Mutating a minibinder against a glutaredoxin domain-containing protein

The target was a glutaredoxin domain-containing protein.

Target sequence: MQHVKIVVYTTPTCPYCKKAKNYFKQLGLKFKEYDVSKDQKAAERMYKKSGQLGVPVIEIGNQIVVGFDKAKIDRLLGIN

Starting minibinder: SSLEERFERIFREALRYPEEDSESYFALLLVNLANGHVSIAIRVLERHARRVRSRRLKRALRELAELFRRRARDINPARLARRLARVARQ

This is the structural model for those sequences.
Amino acid sequence: MQHVKIVVYTTPTCPYCKKAKNYFKQLGLKFKEYDVSKDQKAAERMYKKSGQLGVPVIEIGNQIVVGFDKAKIDRLLGIN
Amino acid sequence: SSLEERFERIFREALRYPEEDSESYFALLLVNLANGHVSIAIRVLERHARRVRSRRLKRALRELAELFRRRARDINPARLARRLARVARQ
Repeated sequence: MQHVKIVVYTTPTCPYCKKAKNYFKQLGLKFKEYDVSKDQKAAERMYKKSGQLGVPVIEIGNQIVVGFDKAKIDRLLGIN
Repeated sequence: SSLEERFERIFREALRYPEEDSESYFALLLVNLANGHVSIAIRVLERHARRVRSRRLKRALRELAELFRRRARDINPARLARRLARVARQ
């Protein structure tokens, strides 16, 4: 059972967004995806939470990961 | 650059007349611009302009959209987005 909420902020043409989503799928983890090119509230939320305009931005629990930073993701997921 | 200064001046005018959803529209504009989606950024400006009541805000948004349309080839979208984001935070 997954105990951590994962959110991925994406755009349709973002290669590193695809890499991040595939990584979570490979780990068997569920995640919520928001397309910030179209979703106005998600774009605002991403910017307010991360200070970033560029995707991907990833939430793991209450933590923010800028870009597909696998090392940080692994640490936050307890994989090391 | 004088072109980025033109964009900034018009954007500053838009920031003077915000309406209820303007902050989220500005976020959507800047996110699309930062990710290289200039055509979508233009459509966001046009949609925002159609929804606002302020004549001054509407004019500024349409002026931005037209400037993007005319000069998209002459800008670095990510650099411009960062510049405009700095203005919005002031």

All structures and binding outcomes here were predicted by computation, and none was measured in an experiment.

The first variant, Y25F+N76G+R89E, weakened the modelled interaction relative to the starting design, which remained the reference. Binder Y25 had rested against target Q40, and R89 had hydrogen-bonded to target Y47, while N76 lay in a loop with no lasting contact. The variant could not be placed reliably on the target. Reversing the charge at 89 may have cost the hydrogen bond, but no single mutation could be blamed.

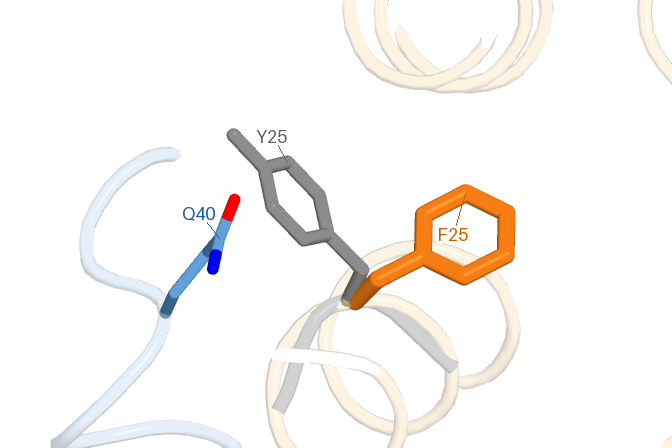
Y25F beside target Q40, with the old side chain in gray, the new one in orange and target residues in blue. The close-ups each come from a single predicted structure, whose polar contacts are dashed; some don't hold up in repeat predictions, and the text doesn't count them.

L28D+L30V+V31W was predicted to be very damaging, and gave no dependable binding mode. In the reference, binder L28 lay against target K38 and Q40, L30 touched target L53, and V31 nestled among target V36, A43, M46 and L53. Tryptophan was probably too large for that hydrophobic hollow, although adding a charge at 28 or shortening 30 could also have mattered.

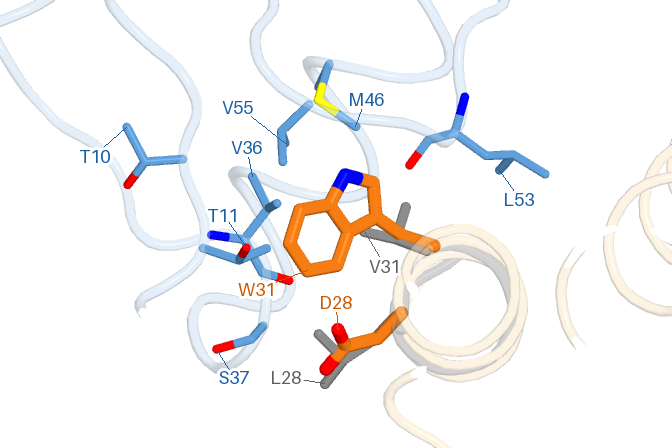
V31W and L28D, overlaid on the reference pose, near target V36, S37, M46 and L53.

With S24P+L28H+A88F, the modelled interaction became much stronger. Binder H28 hydrogen-bonded to the backbone of target V36 and S37, which a leucine side chain cannot do, and lay against target Q40 and A43. P24 gave up the serine's hydrogen bond to target Q40 but touched both Q40 and E44, and F88 reached target Y47 where alanine had made no lasting contact. Together these gains apparently outweighed the loss of binder E23's salt bridge to target K48 and binder N32's hydrogen bond to the target S37 backbone. This variant became the reference.

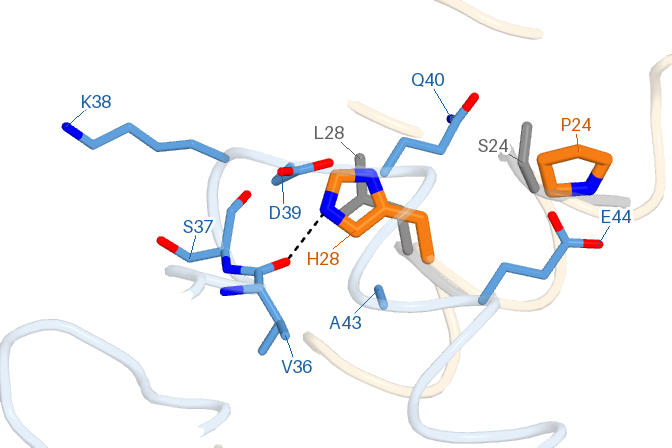
L28H and S24P with target V36, S37, Q40, A43 and E44.

A34G was predicted to be very harmful. The methyl group of binder A34 had touched target L53, and without it no reliable complex emerged. Glycine both removes a hydrophobic contact and tends to loosen a helix, so either effect could have disturbed the binder's second helix, which carried most of the interface.

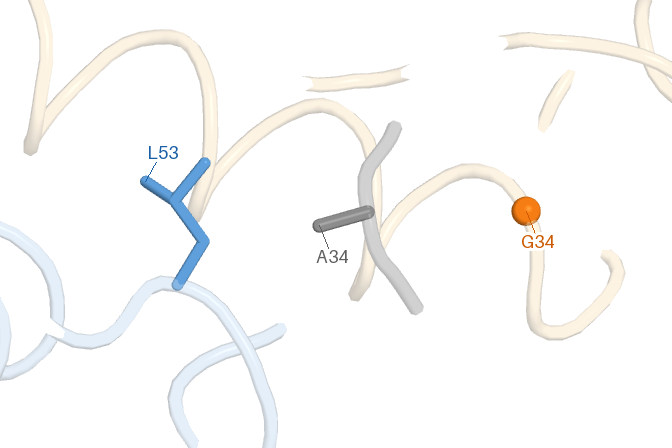
A34G, overlaid on the reference pose, beside target L53.

E23H made the modelled interaction much weaker and left the binder's placement uncertain. Binder E23 sat near the like charge of target E44, so removing its charge might have seemed a relief. Target K48 was also within reach, however, and the acid may have helped to orient the binder even without a steady salt bridge.

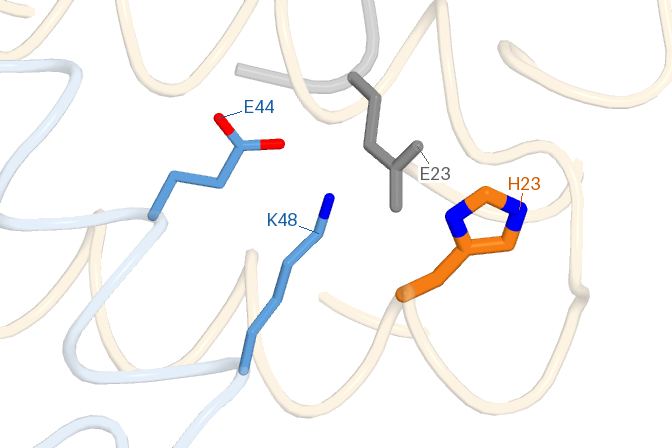
E23H, overlaid on the reference pose, with target E44 and K48.

The substitution L30I was predicted to be highly damaging. Isoleucine touched target L53 just as leucine had, and binder R89 even gained a hydrogen bond to target Y47, so the contacts did not explain the result. Isoleucine branches closer to the backbone, which may have suited this helical position poorly.

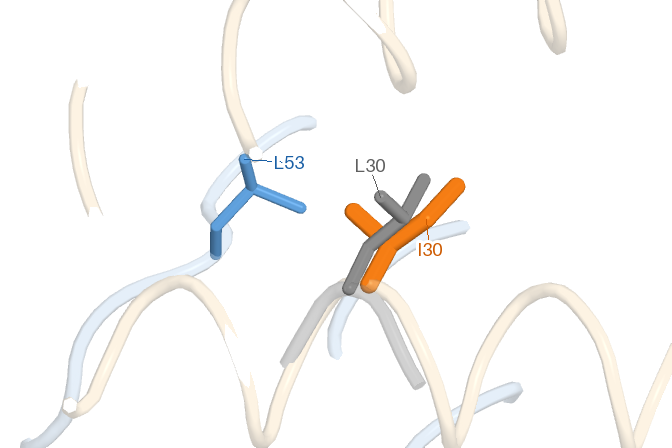
L30I next to target L53.

P24R+N32Q+R47Q greatly weakened the modelled interaction. Binder R24 kept the proline's contacts with target Q40 and E44 but brought a positive charge near target K41. Q32 still touched target S37 and added a hydrogen bond to the target V36 backbone, while Q47 lost the arginine's marginal contact with target Q40. Meanwhile binder H28 lost its bonds to the backbone of target V36 and S37, and binder Y25 left target Q40. Charge repulsion and competition between Q32 and H28 were both plausible causes.

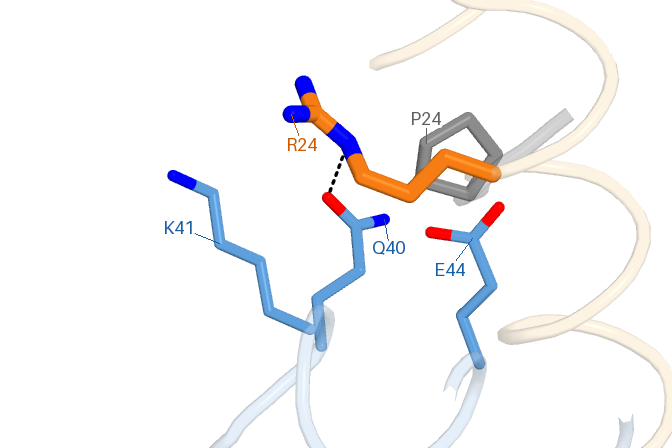
P24R among target Q40, K41 and E44.

For A27S+A81V+A85G, the prediction was a very harmful effect. Little changed at the interface: binder S27 still met target E44, V81 only grazed target L53 as alanine had, and G85 stayed just in reach of target Y47 while losing L53. All three mutations replaced helix-favoring alanines with poorer helix formers, so the cost may have lain in the binder's own structure.

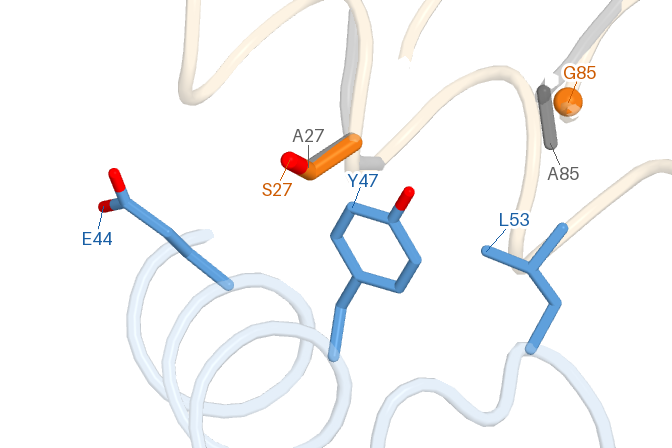
A27S and A85G with target E44, Y47 and L53.

I40E was predicted to be advantageous. Binder I40, in the third helix, had only brushed target S37, whereas glutamate lay along target K38 and formed a salt bridge with it. Binder N32 also recovered its hydrogen bond to the target S37 backbone, and binder H37 gained contact and a hydrogen bond with target T13, suggesting that this end of the interface had settled more closely. The mutation was carried into a new reference.

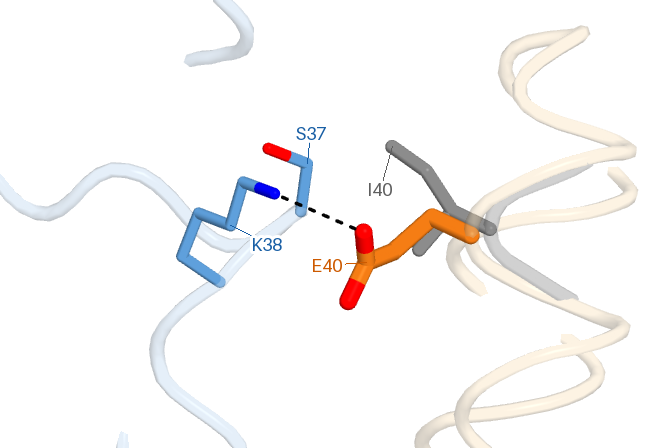
I40E beside target S37 and K38.

S54D was predicted to be harmless, leaving the modelled interaction about the same. Neither serine nor aspartate in this binder loop made lasting contact with the target, so the added charge had no evident partner there. The reference was kept.

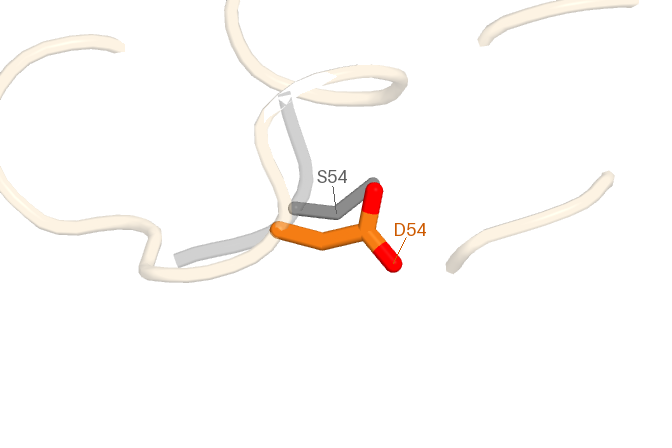
S54D, with no target residue close enough to be drawn.

The charge reversal R6E was predicted to be tolerated but brought no gain, and was not retained. Position 6, in the binder's first helix, stayed clear of the target with either residue.

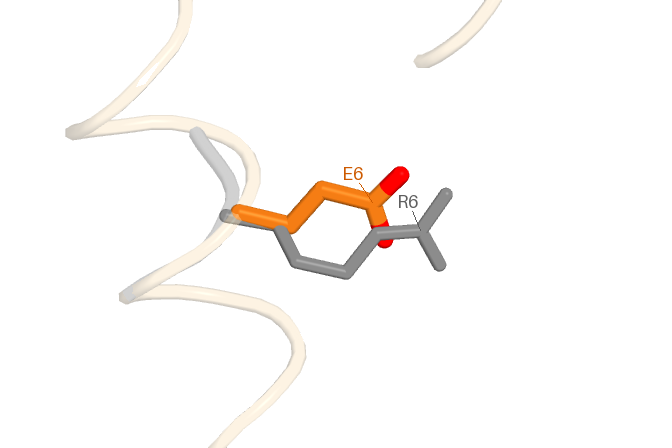
R6E, with no target residue near enough to appear.

Under V31S+N32E+H37Y, the modelled interaction grew much weaker, and no trustworthy complex was found. Binder V31 had filled the hollow formed by target V36, A43, M46 and L53, where a small polar serine would be a poor match. N32 had hydrogen-bonded to the target S37 backbone, and glutamate lacks its amide donor. H37 had bonded to target T11 and T13, which the longer tyrosine might not reproduce. Any of these could have contributed.

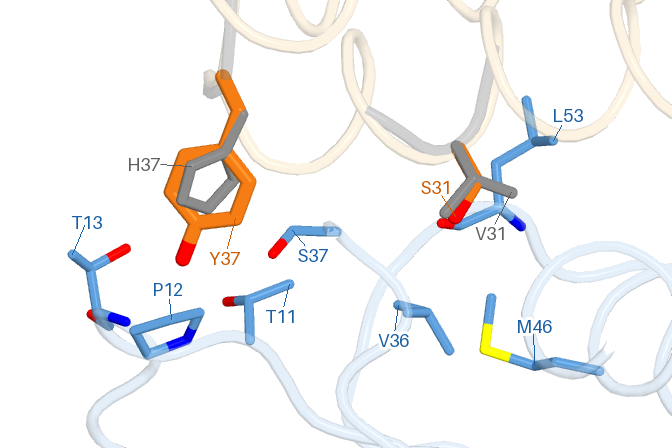
V31S and H37Y, overlaid on the reference pose, with target T11, T13, V36, M46 and L53.

P18A left the modelled interaction essentially unchanged. This binder loop position made no lasting target contact before or after, and the proline's rigidity appeared dispensable. The reference stayed as it was.

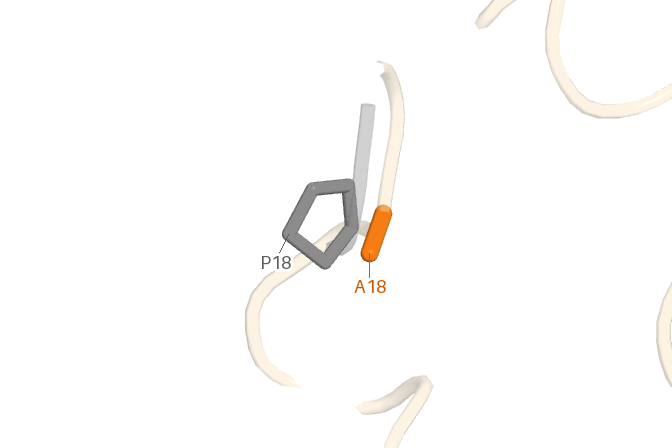
P18A, with no target residue within drawing range.

A27I was predicted to be helpful. Binder A27 had scarcely reached target E44 and Y47, while isoleucine sat against both, and the salt bridge from binder E23 to target K48 returned. The larger hydrophobic group probably filled spare room beside the tyrosine ring and the nonpolar stem of the glutamate. This variant took over as the reference.

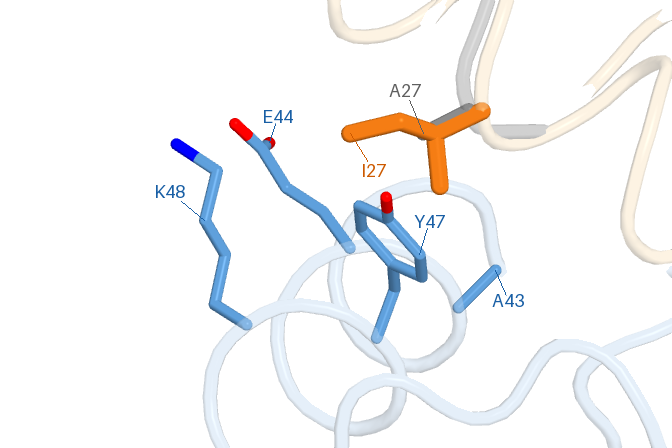
A27I facing target A43, E44, Y47 and K48.

The combination P24A+I27A+H28S was predicted to be severely damaging. Binder A24 touched target Q40 and K41 instead of Q40 and E44, and A27 no longer reached target Y47. S28 kept only a contact with target Q40, losing the histidine's bonds to the V36 and S37 backbone and its contacts with K38 and A43. Binder N35 also parted from target T11. Shrinking three side chains on one helix face probably left too little surface against the target.

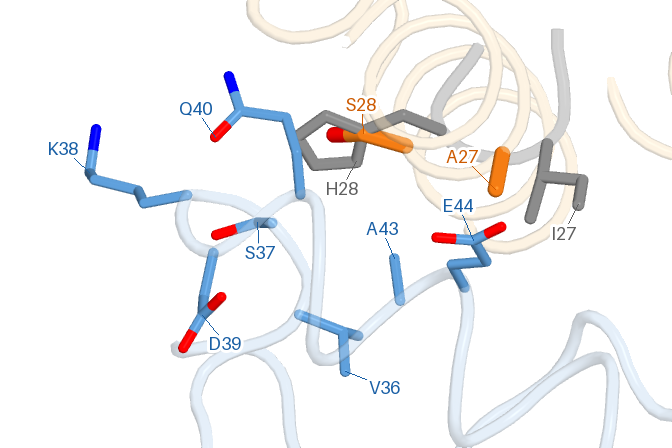
H28S and I27A with target V36, S37, Q40, A43 and E44.

R47A was predicted to be harmless, with no gain to displace the reference. Binder R47 had hydrogen-bonded to target Q40 in the starting design but by now only skimmed it, so alanine removed little. The result also suggested that losing this arginine had not been the main problem in P24R+N32Q+R47Q.

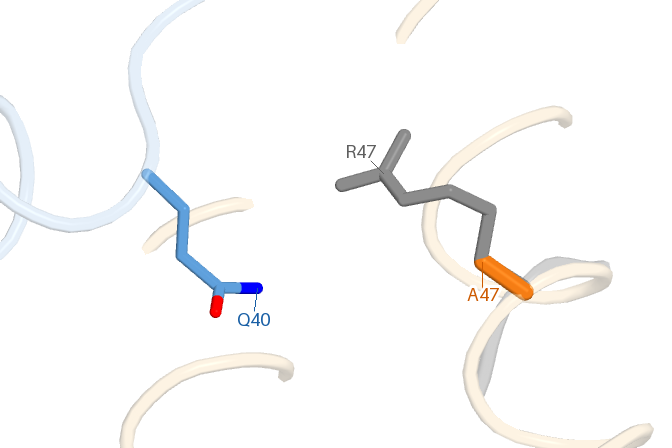
R47A near target Q40.

With I27F, the modelled interaction became weaker. The phenylalanine touched target Y47 but not E44. Binder F88 lost its own contact with Y47, binder E23 its salt bridge to target K48, and binder R89 its hydrogen bond to the target G51 backbone. The rigid ring probably crowded its neighbors, so this site seemed to favor more bulk than alanine but less than phenylalanine.

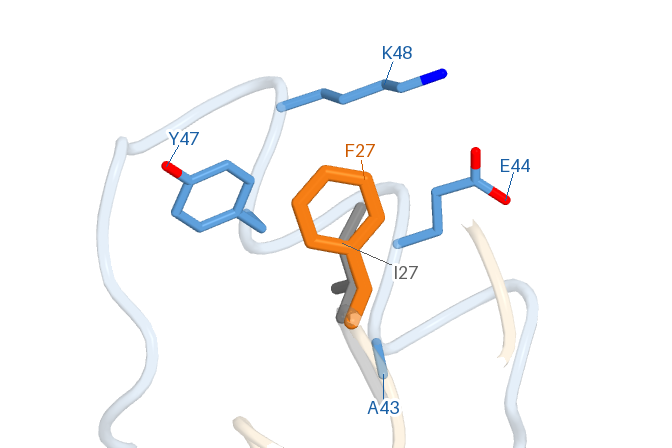
I27F facing target A43, E44, Y47 and K48.

E40M was predicted to be tolerated, performing about as well as the reference, which was kept. Methionine only brushed target S37 and K38 and could not form the glutamate's salt bridge. That bridge was therefore unlikely to be the whole explanation for the earlier gain from I40E. Glutamate and methionine are both flexible, good helix formers, and replacing the branched isoleucine may have been what mattered.

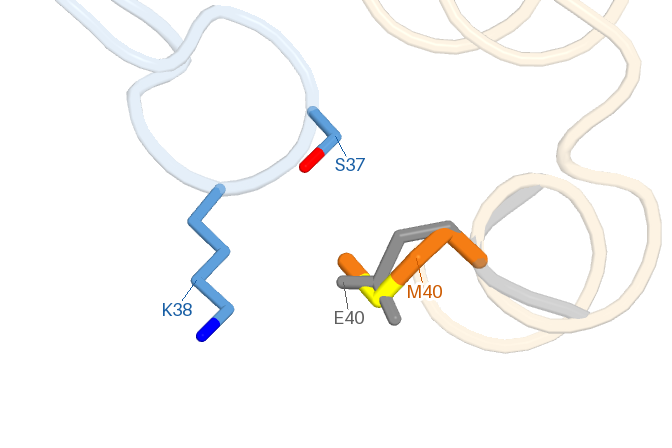
E40M beside target S37 and K38.

H28R was predicted to be harmful. Arginine kept the hydrogen bond to the target S37 backbone and the contacts with target K38 and Q40, and added a hydrogen bond to Q40. It lost the bond to the target V36 backbone and the contact with A43, however. The compact histidine ring apparently fitted this recess better than a long, charged chain.

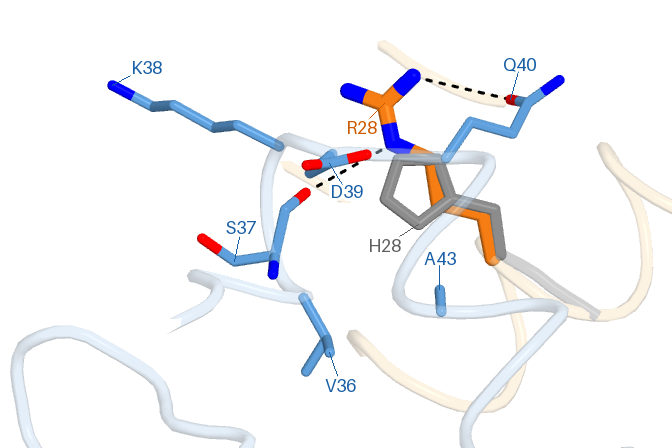
H28R with target V36, S37, K38, Q40 and A43.

The best design overall was thus the reference established by A27I, carrying S24P+A27I+L28H+I40E+A88F. Its modelled interaction was much stronger than that of the starting design, and its interface was predicted with confidence.

Final minibinder: SSLEERFERIFREALRYPEEDSEPYFIHLLVNLANGHVSEAIRVLERHARRVRSRRLKRALRELAELFRRRARDINPARLARRLARVFRQ

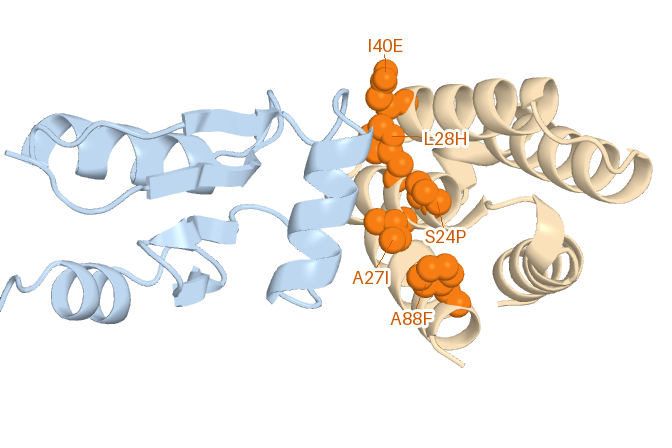
The final complex, with the target in pale blue, the binder in pale orange and side chains that differ from the start as orange spheres.

Against this target, the predictions favored a binder helix that combined closely fitted hydrophobic side chains with hydrogen bonds to exposed target backbone. Binder L30 and A34 covered target L53, V31 filled the neighboring hollow, and a medium-sized hydrophobic residue, I27, met target E44 and Y47. Histidine was the preferred residue at 28, bonding to the backbone of target V36 and S37. Binder N32 and N35 added bonds to the backbone of target S37, L53 and V55, and binder H37 engaged target T11 and T13.

At the edges, the predictions favored an acid at binder position 23 near target K48, and glutamate or methionine at 40 near target K38. Binder P24 against target Q40 and E44, and F88 against target Y47, belonged to the best design, though neither was tested alone. Binder positions 6, 18, 47 and 54 accepted the changes tried. The predictions argued against histidine at 23, phenylalanine at 27, arginine at 28, isoleucine at 30 and glycine at 34, and, on the less certain evidence of combined mutations, against a bulky or polar residue at 31.